User: A tyrosine sits beside a histidine in a loop of my target, a DUF309 domain-containing protein from Staphylococcus. How does this minibinder meet that site?

Target: MHQQLIEFYVQFHQKQHYFLCHDILEDAWKAQASFTKEDPVVALILIATGCYHHRRGNFAGAHRSYKKALNTIRQHDEATYKDLGVKYHQFEVLLIQLIASTERKQCFTPIVIPLTHKMLENILTHYPNYHILTTVTASPYILHHHKLRNRDEVIEARMQALQNKKR

Starting binder: QINFRELLRQLIILSRKAGGDPAVISLIIILYDLYKAEDAELLSRLLKNQIEYIAEKISNSDDDDDDDDDDDDEEDIEKLMKAIF

Predicted starting complex, target first:
Amino acid sequence: MHQQLIEFYVQFHQKQHYFLCHDILEDAWKAQASFTKEDPVVALILIATGCYHHRRGNFAGAHRSYKKALNTIRQHDEATYKDLGVKYHQFEVLLIQLIASTERKQCFTPIVIPLTHKMLENILTHYPNYHILTTVTASPYILHHHKLRNRDEVIEARMQALQNKKR
Amino acid sequence: QINFRELLRQLIILSRKAGGDPAVISLIIILYDLYKAEDAELLSRLLKNQIEYIAEKISNSDDDDDDDDDDDDEEDIEKLMKAIF
């Protein structure tokens, strides 16, 4: 799963291609001889799912995914998530903040999963030009992978306008 | 290594010119962790990549007009640098 983790983090941070992120790790997870929904990698699948929904303005779907991710990491220890390249305590704080953001219906902003030094080293070895996108991507293909239609963009824009009214 | 503070300052300035970056704090934490680990090569590679990305983004923007007074921005940047170090 090591190569799939590198690809997941590159697609997550550099491309914000959350649907592809979900597929990369779901395929790797299900290729294991034994897999369960309590497996630690499922938390990474869930934060990608959460970001996919959050960016589209589906706050309820994002909230459920982030909360399931938090519940999953709390059933495992720091060493388990270090093996996935994640700083456990920073990841827990991130998920708590994302849950609160969706409860307040705050607009999606770019998410940086807190990676270990070793994982960053591995990423830059395989992707020497790796960088983190610090604003929300404008690419229509990445935003609307399934549909290639602009319908969800209109819904997202209207939801953002409604969020500003609920302040 | 002696230039890290200035390169981080320049990254913050460029990020703000690109329209304000919500993930900038996360990026600063990553770069600071690499600085503490004394991995100068990895730090330099990531920082170079980030600067090139942000510079390309500013170059492609039609709305990169910021003729405003930058004195307030310098004070905000100094506060952030003090909080980091």
């Amino acid at each position: 799963m090591h190569q799939q983790l590198i690809e997941f983090y590159v697609q997550f941070h550099q491309k914000q291609h959350y649907f592809l992120c979900h597929d990369i790790l779901e395929d790797a997870w299900k290729a294991q001889a034994s897999f369960t929904k309590e497996d630690p990698v499922v938390a990474l699948i869930l934060i990608a799912t959460g970001c996919y929904h959050h960016r589209r303005g589906n706050f309820a779907g994002a909230h459920r995914s982030y909360k399931k991710a938090l519940n999953t990491i709390r059933q495992h220890d720091e060493a388990t998530y270090k093996d996935l390249g994640v700083k456990y305590h920073q990841f827990e704080v991130l998920l708590i903040q994302l849950i609160a953001s969706t409860e307040r219906k705050q607009c999606f902003t770019p998410i940086v999963i807190p990676l270990t030094h070793k994982m960053l080293e591995n990423i830059l070895t395989h992707y020497p030009n790796y960088h983190i996108l610090t604003t929300v991507t404008a690419s229509p293909y990445i935003l609307h992978h399934h549909k290639l239609r602009n319908r969800d963009e209109v819904i997202e824009a209207r939801m953002q306008a409604l969020q500003n009214k609920k302040r | 290594q002696i230039n890290f503070r200035e390169l981080l300052r320049q990254l913050i300035i460029l990020s703000r010119k690109a329209g304000g970056d919500p993930a900038v704090i996360s990026l600063i934490i990553i770069l600071y962790d690499l600085y503490k680990a004394e991995d100068a090569e990895l730090l330099s590679r990531l920082l170079k990549n980030q600067i090139e990305y942000i510079a390309e983004k500013i170059s492609n923007s039609d709305d990169d007009d910021d003729d405003d007074d930058d004195d307030d921005d310098e004070e905000d940047i100094e506060k952030l640098m003090k909080a980091i170090f």

Model: Every structure and outcome here is computed, and none is measured. The binder's third helix follows the target loop around Y130 and H131 and touches the helix bearing L120 and L124. Its second helix reaches target P110, V112 and H117.

User: I'm tempted to drop A23→V/L42→A/N49→D/Y53→V. Would I miss a better binder?

Model: No, predicted binding falls sharply. No reliable pose emerges. Alanine at 42 likely loses packing against target L120 and L124, and aspartate lacks the NH₂ with which N49 can hydrogen-bond to the backbone of target P128 and Y130. No single mutation can be blamed.

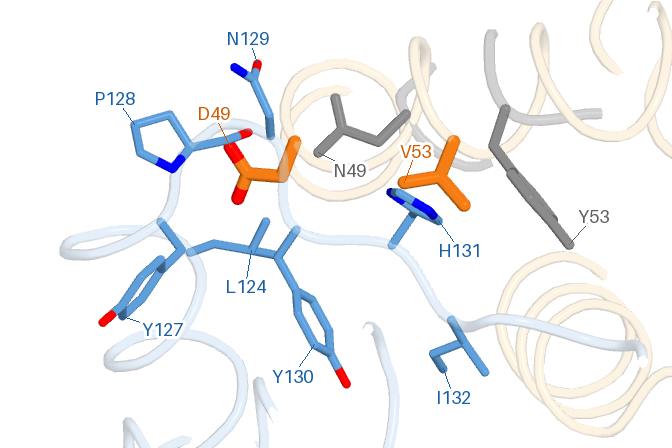
N49→D/Y53→V on the earlier pose near target Y130 and H131, with old side chains gray, new ones orange and the target blue. These views use one predicted model apiece and draw its polar contacts as dashes; a bond that most other predictions lack is treated as absent in the text.

User: Would Q50→N/Y53→H hurt binding?

Model: No, it is predicted to help, and this becomes the best design so far. The pose shifts, and the shorter N50 keeps the hydrogen bond to target I132's backbone. H53 packs against target H131 and L133 as tyrosine does, and adds a hydrogen bond to H131, which may explain the gain.

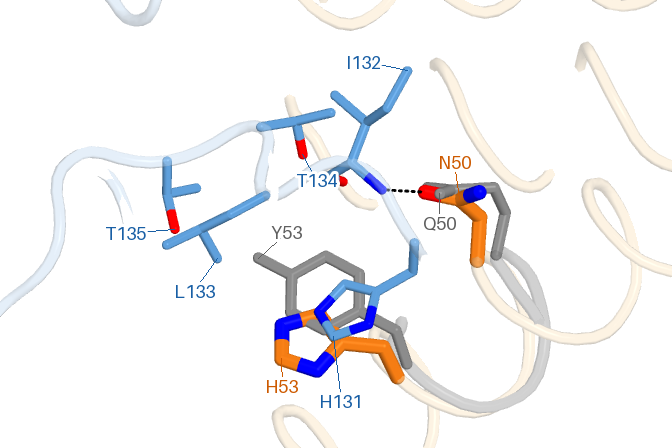
Q50→N/Y53→H beside target H131, I132 and L133.

User: Is A18→P/D21→L/L42→F/N50→D predicted to bind better?

Model: No, much worse, with no dependable pose. Proline may disrupt the binder's first helix, and phenylalanine may crowd leucine's place against target L120, E121 and L124.

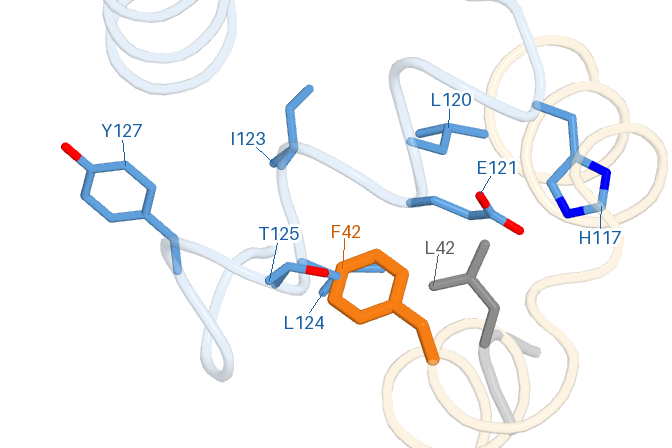
L42→F on the earlier pose near target L120, E121 and L124.

User: Would I lose anything by skipping A23→G/N49→S?

Model: No, predicted binding drops steeply. The binder finds no convincing placement. Glycine removes the methyl that touches target P110 and T134, and serine is probably too short for both of N49's backbone bonds.

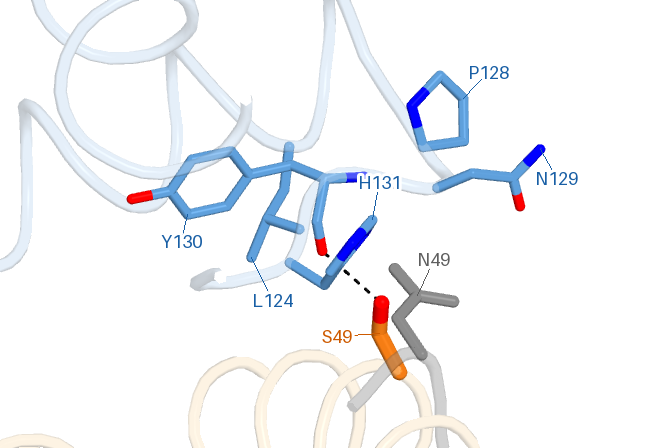
N49→S near target P128, N129 and Y130.

User: Does N3→T/A18→S weaken binding?

Model: No real effect is predicted. Neither position holds a lasting target contact, before or after.

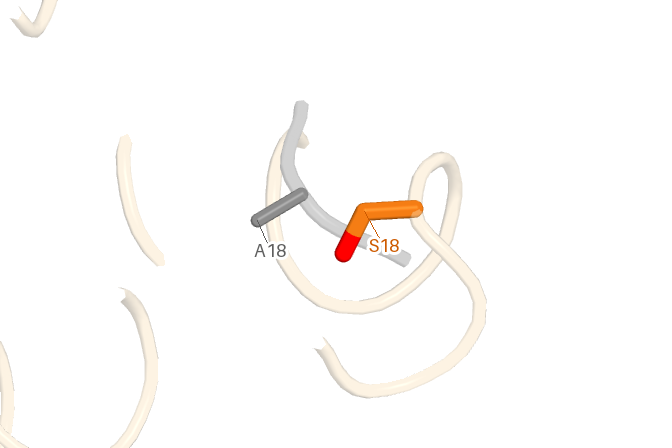
A18→S with the old binder on the new pose and no target residue nearby.

User: Is A18→S/A23→F/L27→F/H53→S the stronger candidate?

Model: No, it is predicted to be far weaker. F23 reaches target I132 and F27 only grazes it, while the shifted pose loses hydrogen bonds from binder 53 to target H131 and from binder K57 to target T135. The new rings may be too bulky here.

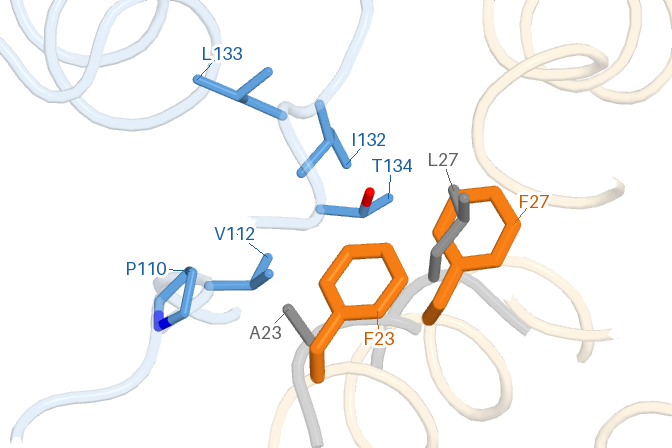
A23→F/L27→F near target P110, I132 and T134.

User: Can I leave out P22→L/L46→Q/N49→H/K57→I?

Model: Yes, predicted binding is much poorer. No trustworthy pose forms. Glutamine puts a polar group where L46 packs against target Y130, histidine may not fit N49's bonding geometry, and isoleucine's side chain cannot hydrogen-bond to target T135.

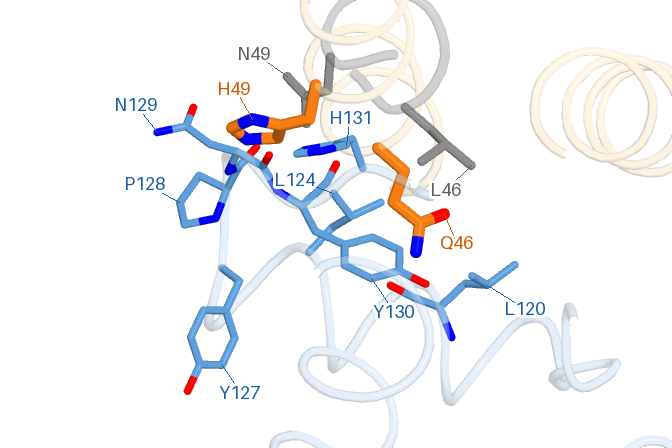
L46→Q/N49→H on the earlier pose near target L124 and Y130.

User: Would L34→Q/N50→H cost any affinity?

Model: Yes, it is predicted to hurt. H50 keeps the bond to target I132, but position 34 trades packing on target H117 for a backbone hydrogen bond to K87. The shifted binder gains other contacts yet loses its D33 salt bridge to target K87, apparently a poor exchange.

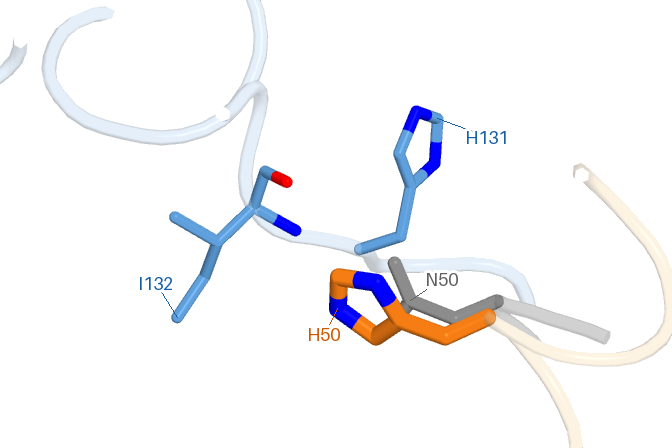
N50→H beside target H131 and I132, with the old binder on the new pose.

User: Does V24→I/N49→Q come out ahead?

Model: No, the prediction puts it far behind, without a credible pose. Glutamine keeps the amide but may overshoot the target backbone at P128 and Y130. The larger I24 could also crowd target T134.

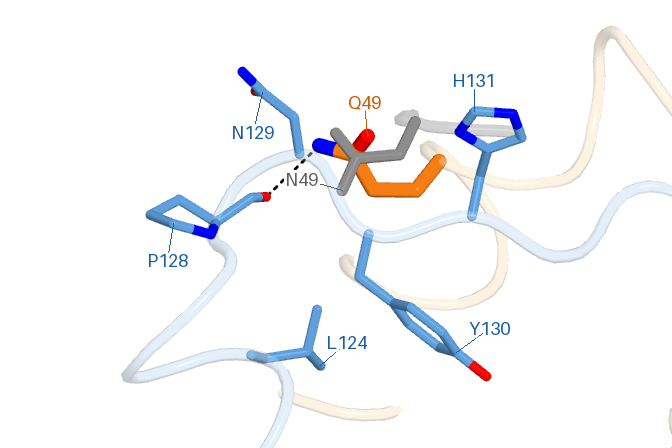
N49→Q near target P128, N129 and Y130.

User: If I drop L27→K/D33→L, do I miss an improvement?

Model: No, modelled binding declines sharply. Position 27 goes from grazing target I132 to hydrogen-bonding with P110's backbone and packing on V112. But L33 cannot form the salt bridge to target K87, and the shifted binder loses L34's packing on target H117. Those losses may outweigh the gains.

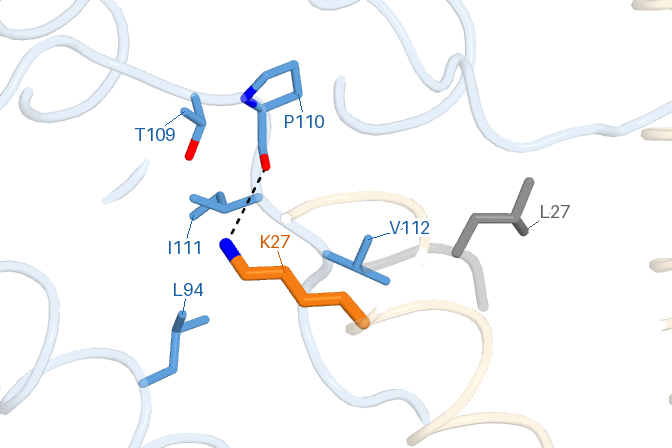
L27→K near target P110 and V112, with the old binder on the new pose.

User: Would A18→D/N49→S harm the binder's hold?

Model: Yes, a large loss is predicted. S49 keeps the backbone bond to target Y130 but loses the one to P128, and the shift takes binder D39 off target H117. Position 18 touches nothing either way, so suspicion falls on serine, though the added charge could matter.

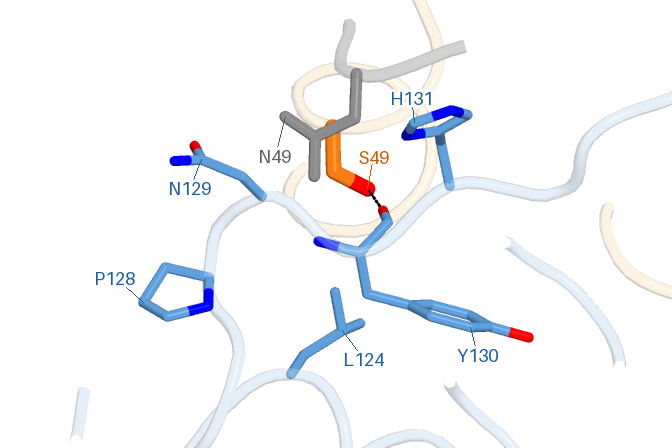
N49→S beside target N129 and Y130.

User: Is I28→A/S59→K/E75→K/K79→E the better binder?

Model: No, it is predicted to be comparable. None of these positions steadily touches the target, which probably explains why even charge reversals pass.

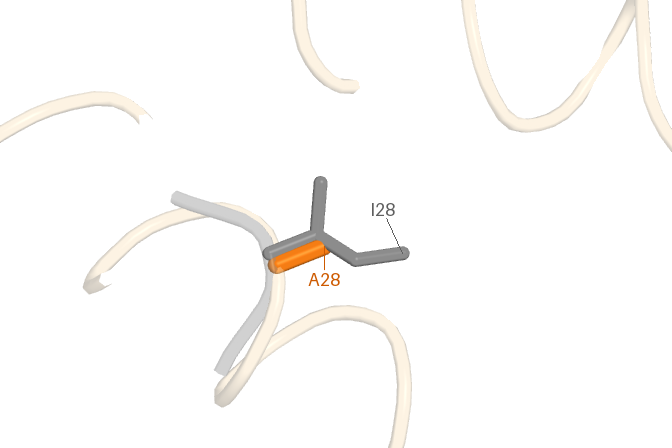
I28→A, with no target residue close enough to show.

User: Would discarding I30→M/L34→I/L46→M/H53→L mean missing a better binder?

Model: No, predicted binding is about the same, so I don't carry it forward. M30 packs against target P114, L115 and L120, where isoleucine makes only glancing contacts. I34 stays on target H117, and M46 adds L120 and L124 to Y130. The extra packing may offset lost hydrogen bonds to target H131 and T135.

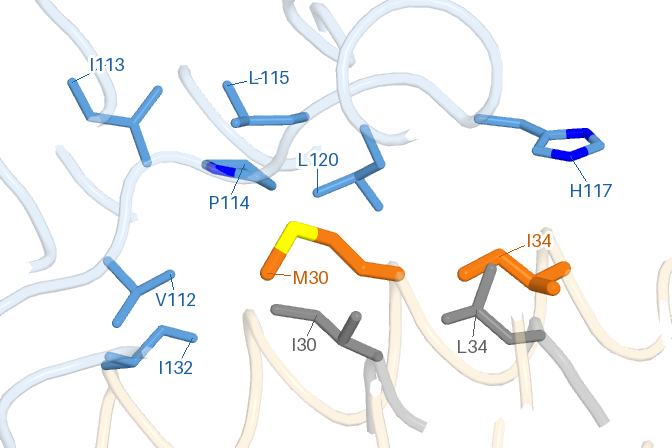
I30→M/L34→I near target L115, H117 and L120.

User: Would L42→V/N50→G hurt?

Model: Yes, severely in the prediction, which yields no reliable pose. Valine has less reach toward target L120 and L124. Glycine removes the side chain that meets target H131 and I132, and may loosen the binder's helix.

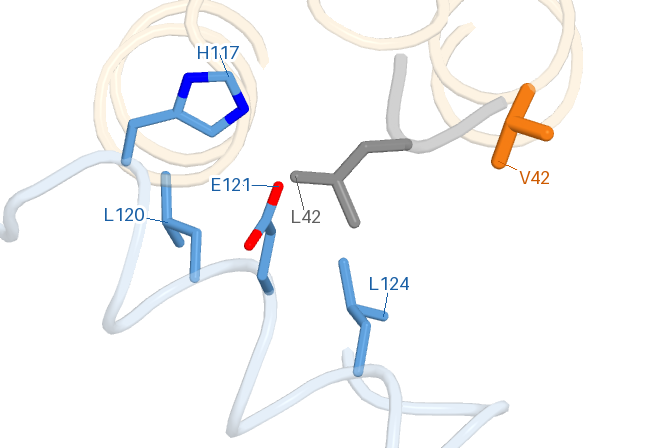
L42→V on the earlier pose near target L120 and L124.

User: Is N49→D/K57→Y expected to bind better?

Model: No, far worse. The binder adopts a different pose in which neither position keeps steady contact, giving up bonds to target P128, Y130 and T135. A carboxylate is a poor partner for backbone carbonyls, though Y57 may contribute too.

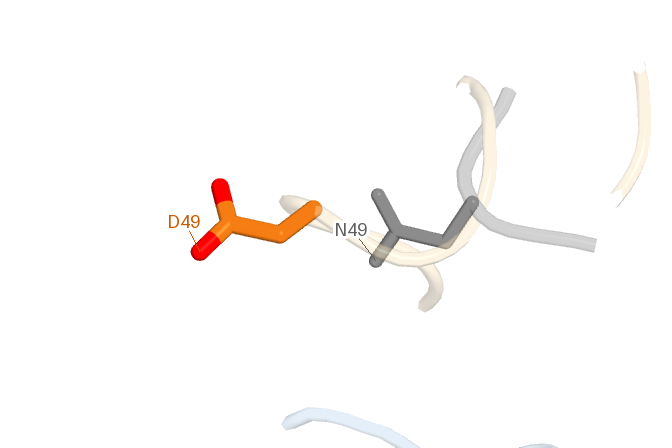
N49→D with the old binder on the new pose and no target residue nearby.

User: Can I safely drop D21→T/P22→K/I30→M/K57→Q?

Model: No, keep it: predicted binding improves, making it the best design so far. Where D21 only brushes target T134, T21 hydrogen-bonds to its backbone and packs against T109 and P110. M30 settles against target L115, L120 and I132, Q57 keeps the bond to T135, and K22 has no steady contact. The shifted pose also lets binder D33 bond to target Q90. The mutations share the credit.

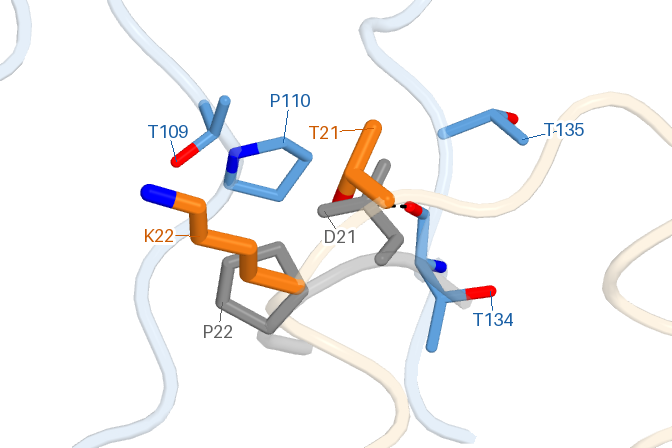
D21→T/P22→K near target T109, P110 and T134.

User: Would T21→D/L42→M weaken that design?

Model: Yes, greatly, by prediction. D21 loses all of threonine's contacts, while M42 keeps leucine's and adds target H117. That points toward position 21, without clearing methionine.

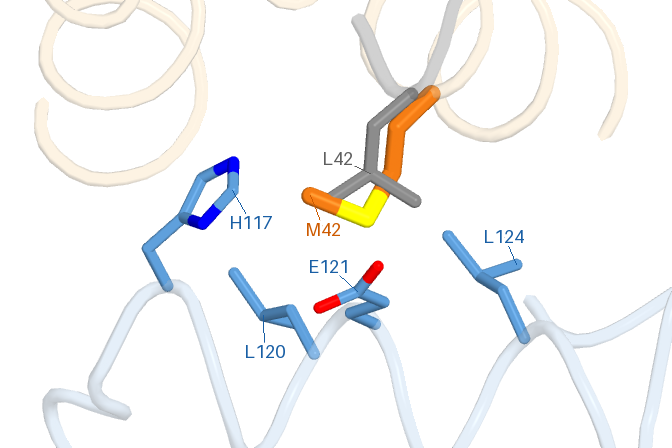
L42→M beside target H117, L120, E121 and L124.

User: Is S26→R/L27→K/L46→F/N50→K predicted to do better?

Model: No, much worse, and no dependable pose appears. Long, charged side chains probably fit badly against target V112 and I132, and phenylalanine may crowd target Y130.

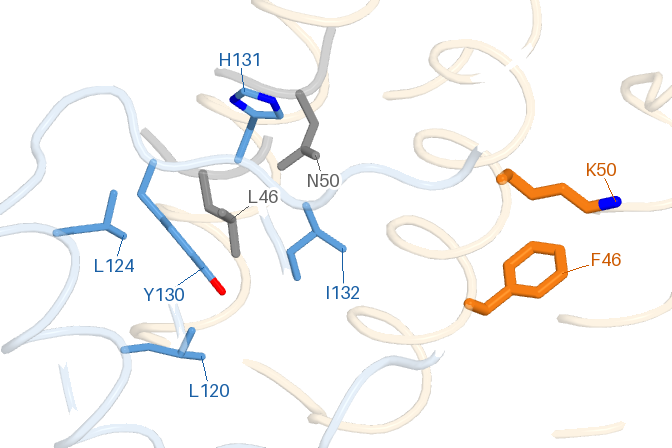
L46→F/N50→K on the earlier pose near target Y130, H131 and I132.

User: Which design is best overall?

Model: The one carrying D21→T/P22→K/I30→M/Q50→N/Y53→H/K57→Q. It is predicted to bind far better than the start, with a confidently modelled interface.

Final binder: QINFRELLRQLIILSRKAGGTKAVISLIIMLYDLYKAEDAELLSRLLKNNIEHIAEQISNSDDDDDDDDDDDDEEDIEKLMKAIF

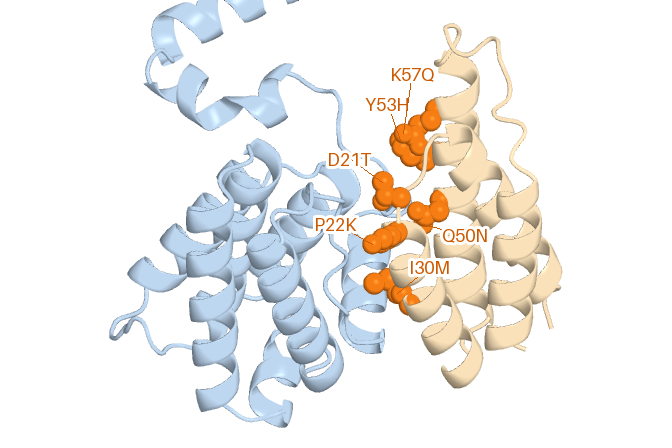
The final complex, with the target pale blue, the binder pale orange and side chains that differ from the start as orange spheres.

User: So what does this target want?

Model: The predictions favor neutral hydrogen-bonding side chains along its loop: binder N49 for the P128 and Y130 backbone, N50 for I132's backbone, H53 for H131 and Q57 for T135. Small, uncharged T21 and A23 suit target P110 and T134.

They also favor nonring hydrophobic side chains at binder 30, 34, 42 and 46, covering target L115, H117, L120, L124 and Y130, plus an acidic residue at 33 for target K87.

They disfavor replacing N49, as every mutant doing so fares far worse. Bulk or positive charge around binder 23 to 27, smaller residues at 42 and loss of D33's salt bridge also look risky. Since mutations always come in groups, each preference remains an inference.